# Side-chain replacements in a minibinder for a photosynthetic complex assembly protein

The target was a photosynthetic complex assembly protein from Halieaceae, possibly a single domain of it.

Target sequence: MVVFTVIGVASLRLSGYEPPAEPRGAMVDSRLLRFEDVRNGLVYVYDAQSGDRLAQLAPAEDSFIRGIMRSMARARRARDIGMQPAFLLARYADGSLVLADTALENEVNLVAFGQTNEASFAALLTAEPR

Its site combined a helical stretch from S63 to R79, a strand from N106 to N109, and the segment from V111 to N117. It offered both nonpolar residues, including F64, I68, M72, A112 and F113, and the arginines R70, R74, R77 and R79.

The 68-residue minibinder met this site mainly through two helices.

Starting design: NEEEEEEEDLIEFFKILYKNYKKSPKSSIFASNMKLLRSMVKEAIEEEGEDSEELKKILDKLDALIAQ

Computed backbone of the complex, before any changes:
Amino acid sequence: MVVFTVIGVASLRLSGYEPPAEPRGAMVDSRLLRFEDVRNGLVYVYDAQSGDRLAQLAPAEDSFIRGIMRSMARARRARDIGMQPAFLLARYADGSLVLADTALENEVNLVAFGQTNEASFAALLTAEPR
Amino acid sequence: NEEEEEEEDLIEFFKILYKNYKKSPKSSIFASNMKLLRSMVKEAIEEEGEDSEELKKILDKLDALIAQ
């Protein structure tokens, strides 16, 4: 029989300081969004402040936006967080377009996905209700 | 199937992200995206993706990219 004695030694705290990423500058435009995953893969997009529906994202036409929102919704489901907390879509002075989950503090810098994909999200900043 | 669509989303995001990363590997916009994508891929493997060789390969690549 082997008896293991566990000696709890405070291990190395890897507190390597990393410089912050370069600042994005001021937020120059933003919109709070709420997303609703409905059946058949449809995703509705709402202005979280007014409650107005801004878009209906169809599987064939809006695959990038739908995919991002599905992935971020999955991250919420893994933590038992529903879709009531808003997402912040923000344009910054350095040109970054960032989608932030206000509940999980996850962020996606959408510029990293190329101009076409970024533009599909940017349209939501100015979308009219319908 | 919803789980297959979610897996394909993650695969597509990695492909796009990596393609743009290779064009500008020193840009600061990729590190946080890669860490988030890694988290999502890892969770997908644990929940529904144990048959997905592609997600496992993506996880290995993300680990390597983040470590550098």

Each variant was built on the best design so far, called the template, and compared with it. All structures and all gains, losses and ties described here were computed estimates rather than measurements.

## E5A and F30D

The calculation strongly disfavored E5A with F30D. In the template, binder E5 only grazed target R70, while F30 rested against A112. The variant could not be placed reliably on the target. A carboxylate beside nonpolar A112 may have been costly, but neither replacement was tested alone.

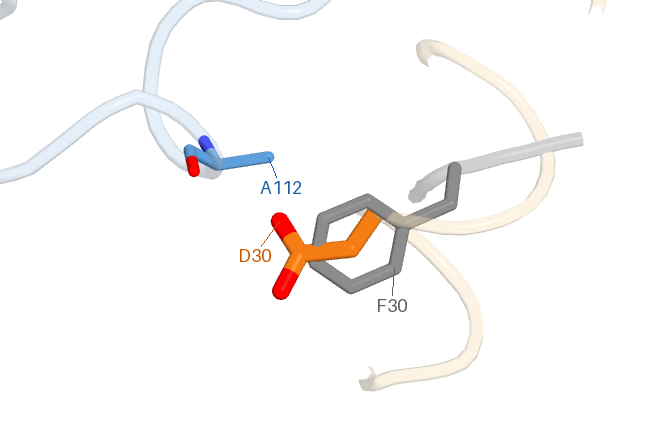
F30D near target A112, with the old side chain in gray, the new one in orange and target residues in blue. Here and below, any dashes link polar atoms that lie close in one sampled model; some don't hold up in repeat predictions, and the text doesn't count them.

## E12L

E12L, in the first helix, was favored and became the template. The glutamate had no lasting partner, whereas leucine lay against target S63. Binder I16 gained contact with F64, and D9 formed a salt bridge with R66, although F13 and L17 lost some packing. Leucine probably extended the nonpolar face at the edge of the site.

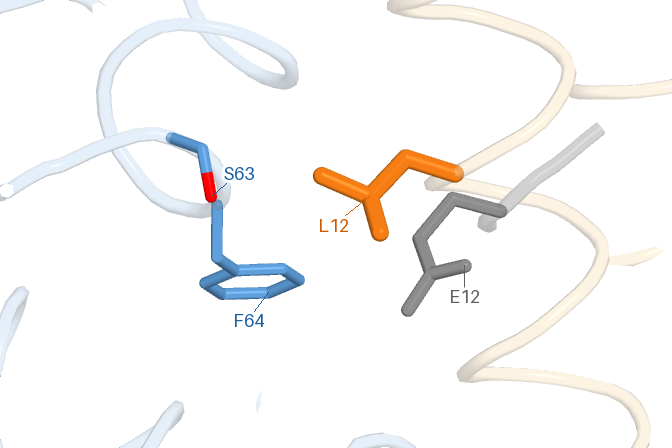
E12L with target S63 and F64.

## I29K

The loop replacement I29K made little difference, so the template stayed. Lysine touched target V111 and A112 as isoleucine had, presumably using the hydrocarbon part of its side chain.

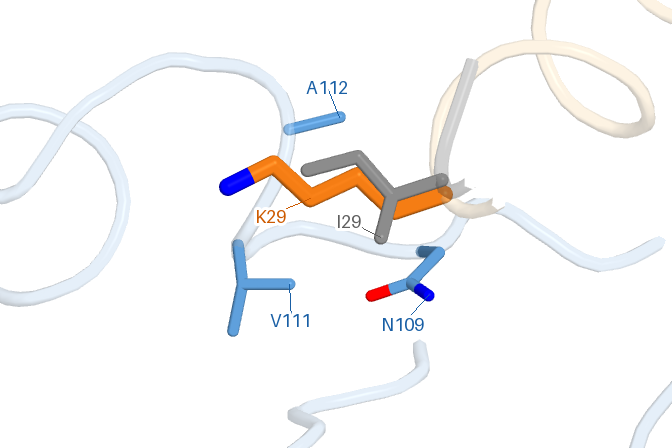
I29K with target N109, V111 and A112.

## I16W and L36V

Together, I16W and L36V were heavily disfavored. Tryptophan kept isoleucine's contacts with target F64 and F113 and also reached N117. In the second helix, valine lost leucine's contact with N106 and merely brushed E107 and V108. Crowding at position 16 or too little reach at 36 could have been responsible.

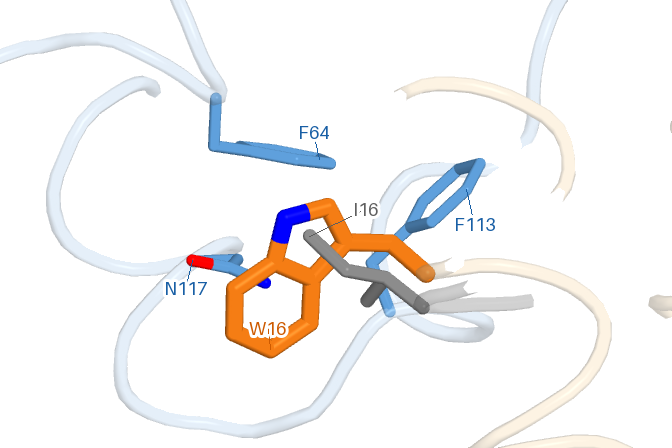
I16W with target F64, F113 and N117.

## L10F and N33H

L10F combined with N33H was also strongly disfavored. Position 10 remained marginal to target S71. Histidine preserved asparagine's hydrogen bond to the N109 backbone but leaned on N109 and A112 instead of F113. The salt bridges from binder E6 to R77 and D9 to R66 disappeared, perhaps outweighing the packing regained by F13 and L17.

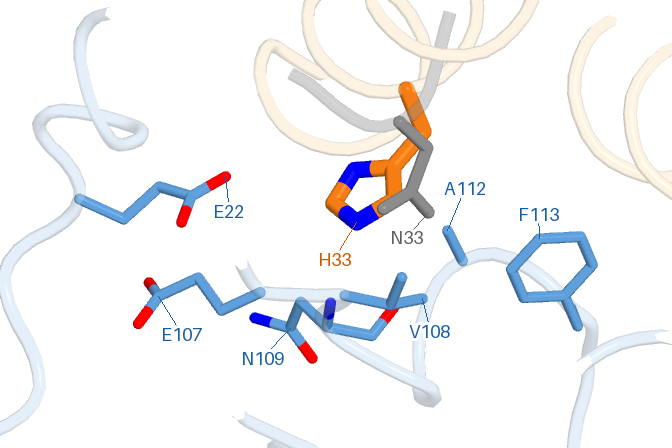
N33H with target E22, E107, V108, N109, A112 and F113.

## L17R and E43D

The calculation went sharply against L17R with E43D. Binder L17 had contacted target F113, and E43 had paired with R79, but the variant had no dependable bound arrangement. Aspartate retained the negative charge, making arginine beside the aromatic ring the likelier problem.

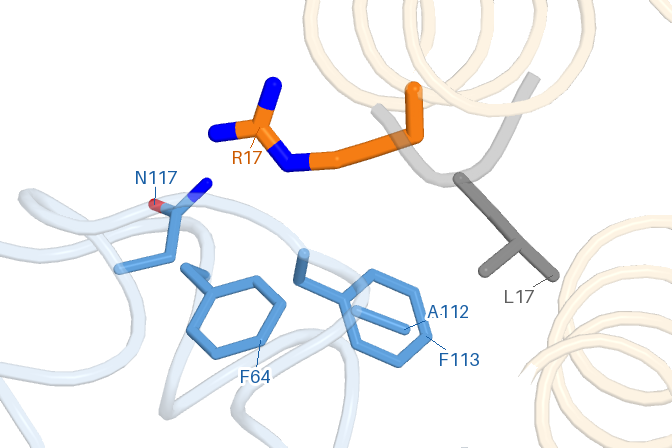
L17R with target F64, A112, F113 and N117.

## E6W, L17M, I29Y and E43D

The set E6W, L17M, I29Y and E43D was disfavored. Tryptophan still touched target R74 but could not form glutamate's salt bridges to R74 and R77. Methionine kept F113, tyrosine added N109 to the loop's contacts, and aspartate kept R79. Binder D9 and N33 lost contacts too, so no single cause stood out.

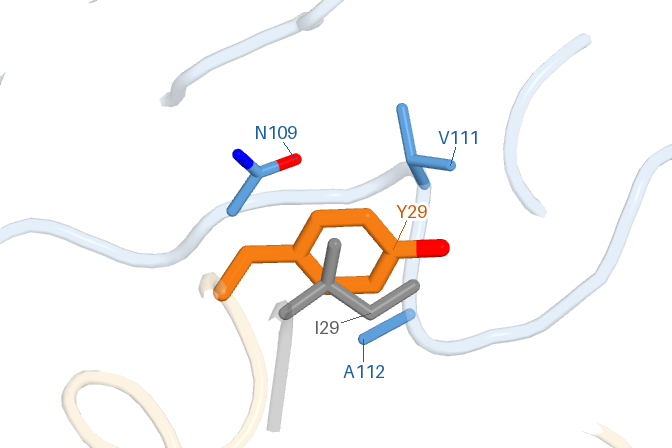
I29Y with target N109, V111 and A112.

## I29L

I29L was neither favored nor disfavored, and was not kept. Leucine sat more loosely against target V111 and A112 than isoleucine, suggesting that this template did not need a snug fit there.

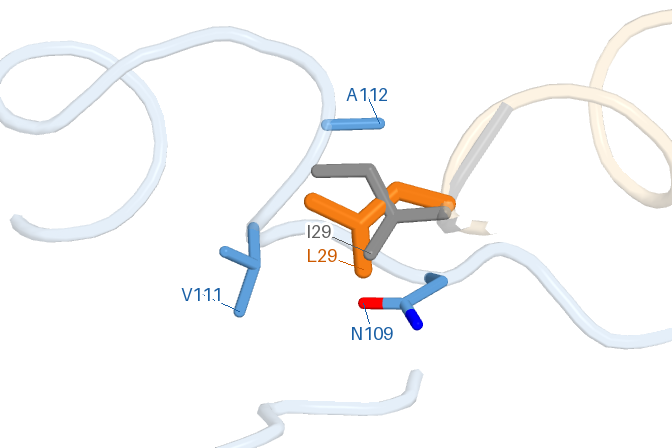
I29L with target N109, V111 and A112.

## E6I, E43D, E47Y and E48Y

The calculation favored E6I, E43D, E47Y and E48Y together, and all were carried forward. Isoleucine gave up the salt bridges at position 6 but stayed against target R74, which now paired with binder D9. D43 kept the bridge to R79 and added contact with A78.

Both tyrosines replaced glutamates that had paired with R74. Y47 lay against R77 and A78 and hydrogen-bonded to the R77 backbone, while Y48 lay against R74 and R77 and hydrogen-bonded to the R74 backbone. Aromatic rings can cover an arginine's long side chain, which may have helped, though the gain belonged to the whole set.

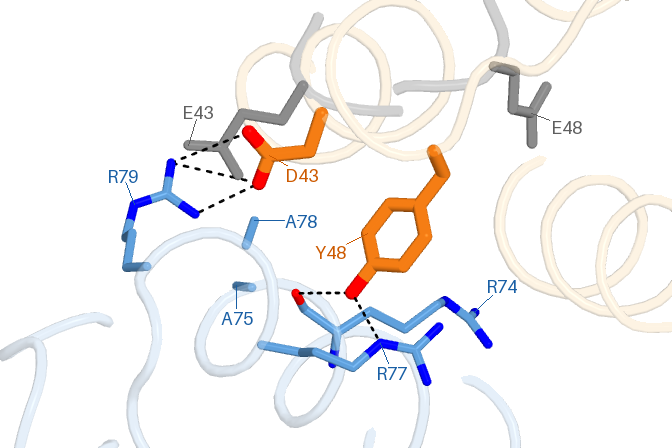
E43D and E48Y with target R74, A75, R77, A78 and R79.

## I29K on the updated template

This time I29K was strongly disfavored. Lysine left target V111 and A112 for N109, and the binder shifted, separating its E5 from R70 and its D9 from G67. The earlier tolerance of lysine therefore seemed to depend on the rest of the binder.

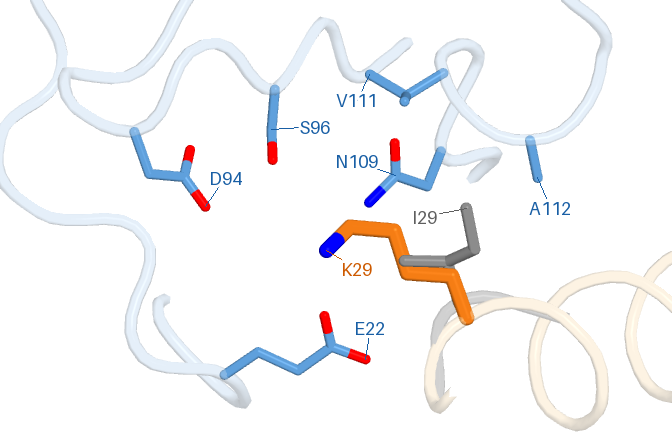
I29K with target E22, D94, S96, N109, V111 and A112.

## Y47D

Y47D alone was disfavored by the calculation. Aspartate lost tyrosine's contacts with target R77 and A78 and found no stable partner. Neighboring binder Y48 also lost its backbone hydrogen bond and its contact with R77. The ring apparently supported this end of the interface better than a short acid, despite the nearby positive charges.

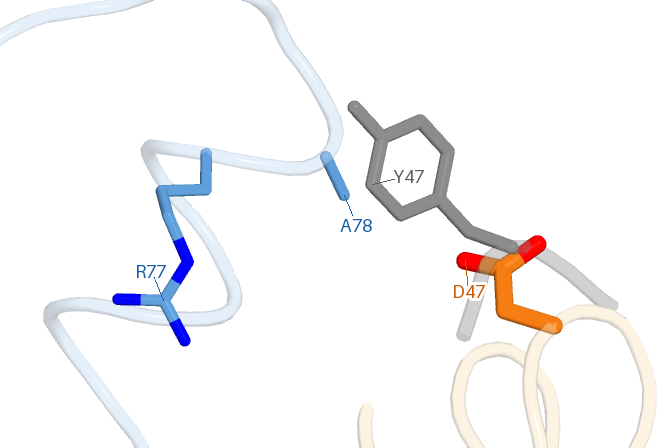
Y47D with target R77 and A78.

## F13I and E50V

F13I with E50V was favored, giving a new template. Isoleucine kept phenylalanine's contacts with target I68 and F113 and added G67. Binder L36 gained V108, although Y47 lost its backbone hydrogen bond. Loop position 50 had no persistent target contact before or after. A closer fit at position 13 was thus plausible, but an indirect effect of valine could not be excluded.

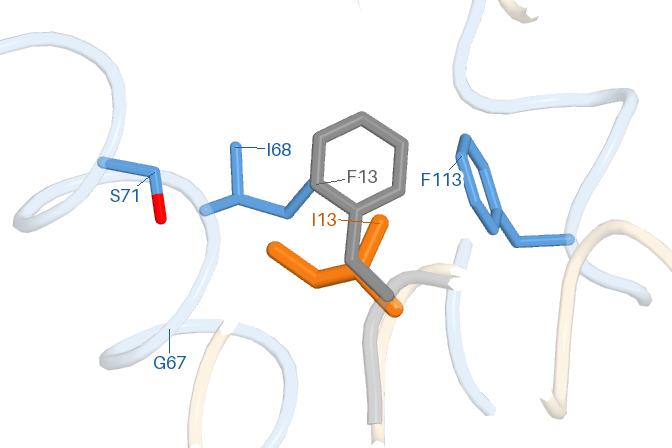
F13I with target G67, I68, S71 and F113.

## I13A, L36V, S39E and Y47Q

The calculation disfavored the combination of I13A, L36V, S39E and Y47Q. Alanine lost target G67 and scarcely reached I68 and F113, while valine withdrew from N106 and loosened at V108. Glutamate lost serine's hydrogen bond to R79, and glutamine kept A78 but lost R77. Each replacement thinned the interface, so the cost may have been shared.

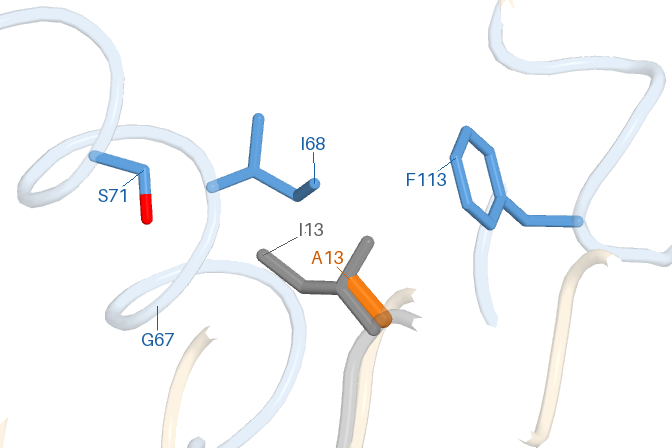
I13A with target G67, I68, S71 and F113.

## E2L and L36Y

E2L with L36Y came out about even, leaving the template in place. Leucine removed a salt bridge to target R77, while tyrosine added M72 and E107 to the existing contacts with N106 and V108. The effects may have cancelled, or both may have been small.

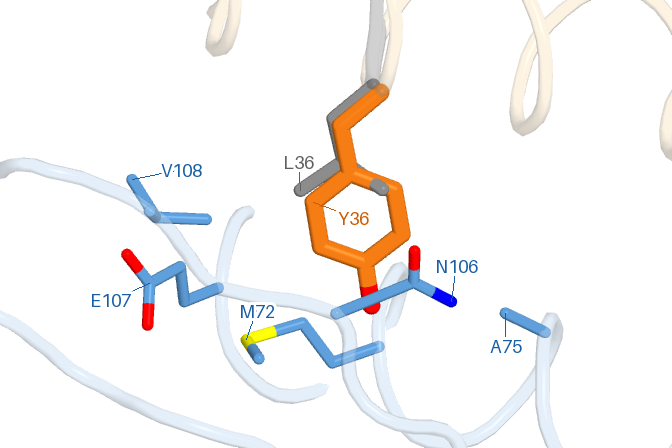
L36Y with target M72, A75, N106, E107 and V108.

## I13F and N33D

Restoring phenylalanine through I13F, alongside N33D, was disfavored. The ring touched target F64 instead of F113, and binder L12 lost S63. Aspartate retained the hydrogen bond to the N109 backbone and added contact with F113. The result fitted a preference for isoleucine at 13, although the new charge at 33 could also have explained it.

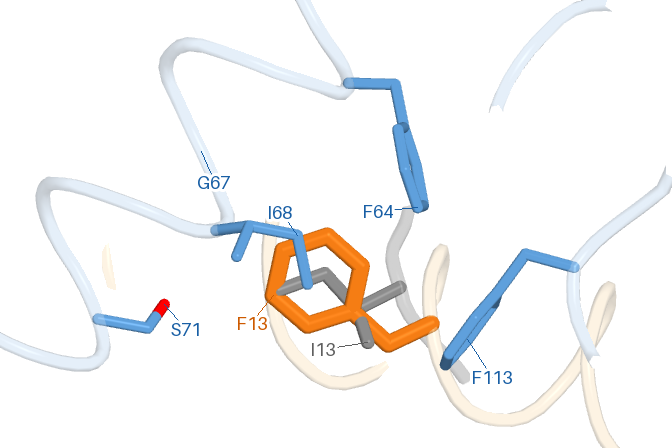
I13F with target F64, G67, I68, S71 and F113.

## D43E

D43E had no appreciable effect and was not adopted. Glutamate kept the salt bridge to target R79 and added contacts with A75 and A78, while binder S39 lost its hydrogen bond to R79. Either acid appeared to serve.

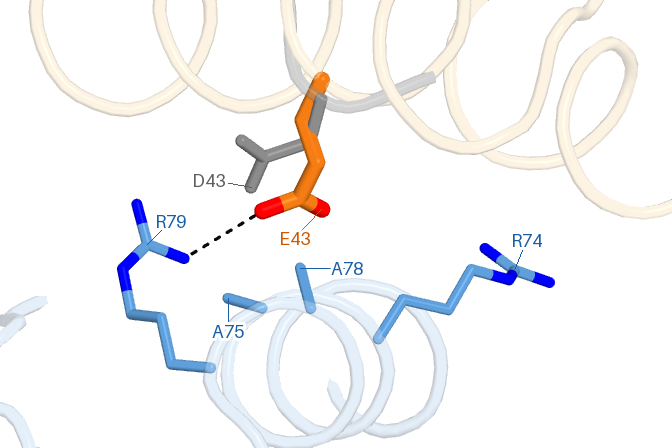
D43E with target R74, A75, A78 and R79.

## I16M and I29V

The calculation was indifferent to I16M with I29V, so the template remained. Methionine preserved the contacts with target F64 and F113, and valine kept A112 while trading V111 for N109. These modest nonpolar exchanges seemed to be accommodated.

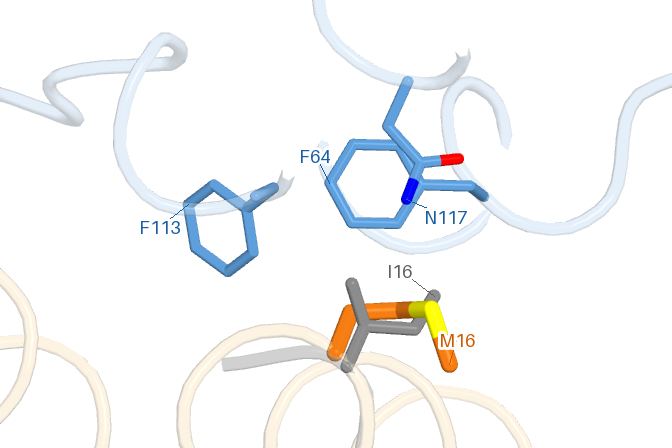
I16M with target F64, F113 and N117.

## D9R, L12V, F30W and L36D

D9R, L12V, F30W and L36D were strongly disfavored as a group, and no trustworthy complex emerged. Binder D9 had paired with target R70 and R74, so arginine there probably brought repulsion. The other replacements altered side chains that had met S63, A112 and the strand at N106 and V108, and their effects could not be separated.

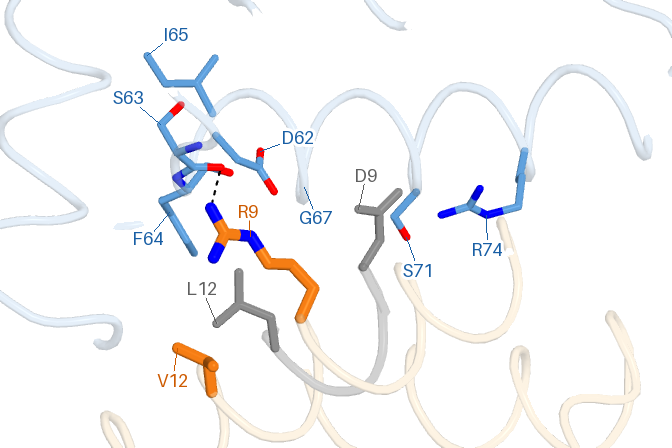
D9R and L12V with target D62, S63, F64, I65, G67, S71 and R74.

## N20V, M40E, D43Q and Y47V

The variant carrying N20V, M40E, D43Q and Y47V was disfavored. V20 stayed against target A112 and F113 but lacked asparagine's hydrogen bond to the F113 backbone. E40 largely lost methionine's contacts with S71 and M72, neutral Q43 gave up the R79 salt bridge, and V47 lost R77 and only skimmed A78. Polar and nonpolar losses probably both contributed.

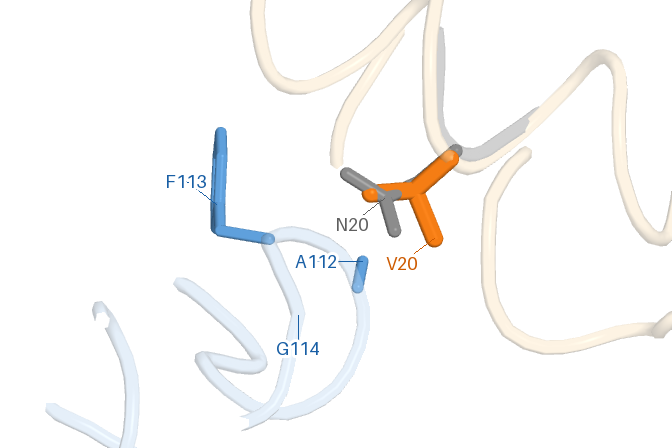
N20V with target A112, F113 and G114.

## The resulting design

The best design overall carried E6I, E12L, F13I, E43D, E47Y, E48Y and E50V. The calculation favored it over the start by a wide margin and predicted its interface with confidence.

Final design: NEEEEIEEDLILIFKILYKNYKKSPKSSIFASNMKLLRSMVKDAIEYYGVDSEELKKILDKLDALIAQ

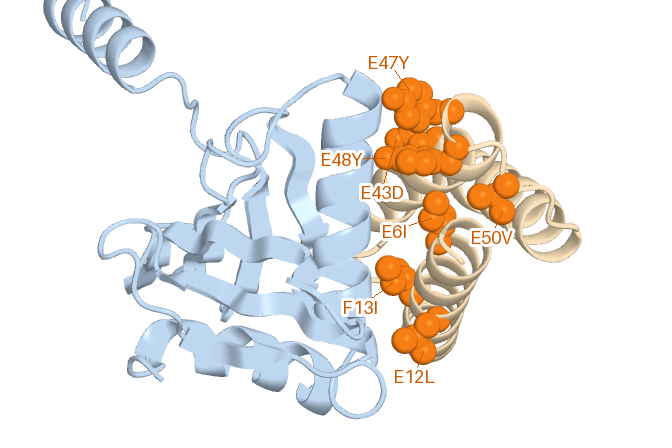
The final complex, with the target in pale blue, the binder in pale orange and side chains that differ from the start as orange spheres.

## What the target wants from a binder

The predictions favored a nonpolar first-helix face, with binder L12 at target S63, I13 at G67, I68 and F113, isoleucine or methionine at 16 against F64 and F113, and L17 at F113. Nonpolar residues at 29 and 30 covered V111 and A112, leucine or tyrosine at 36 reached the strand, and M40 met S71 and M72. Binder N20 and N33 supplied hydrogen bonds to the target backbone.

Around the target's arginines, the favored design mixed acids with packing. Binder D9 paired with R70 and R74, either acid at 43 paired with R79, and I6, Y47 and Y48 covered R74, R77 and A78.

The clearest things to avoid were aspartate at 47 and, once the tyrosines were present, lysine at 29. Evidence from combined replacements also argued against arginine at 9 or 17, acids at 30, 36 or 40, tryptophan at 16, and small side chains at 13 or 36.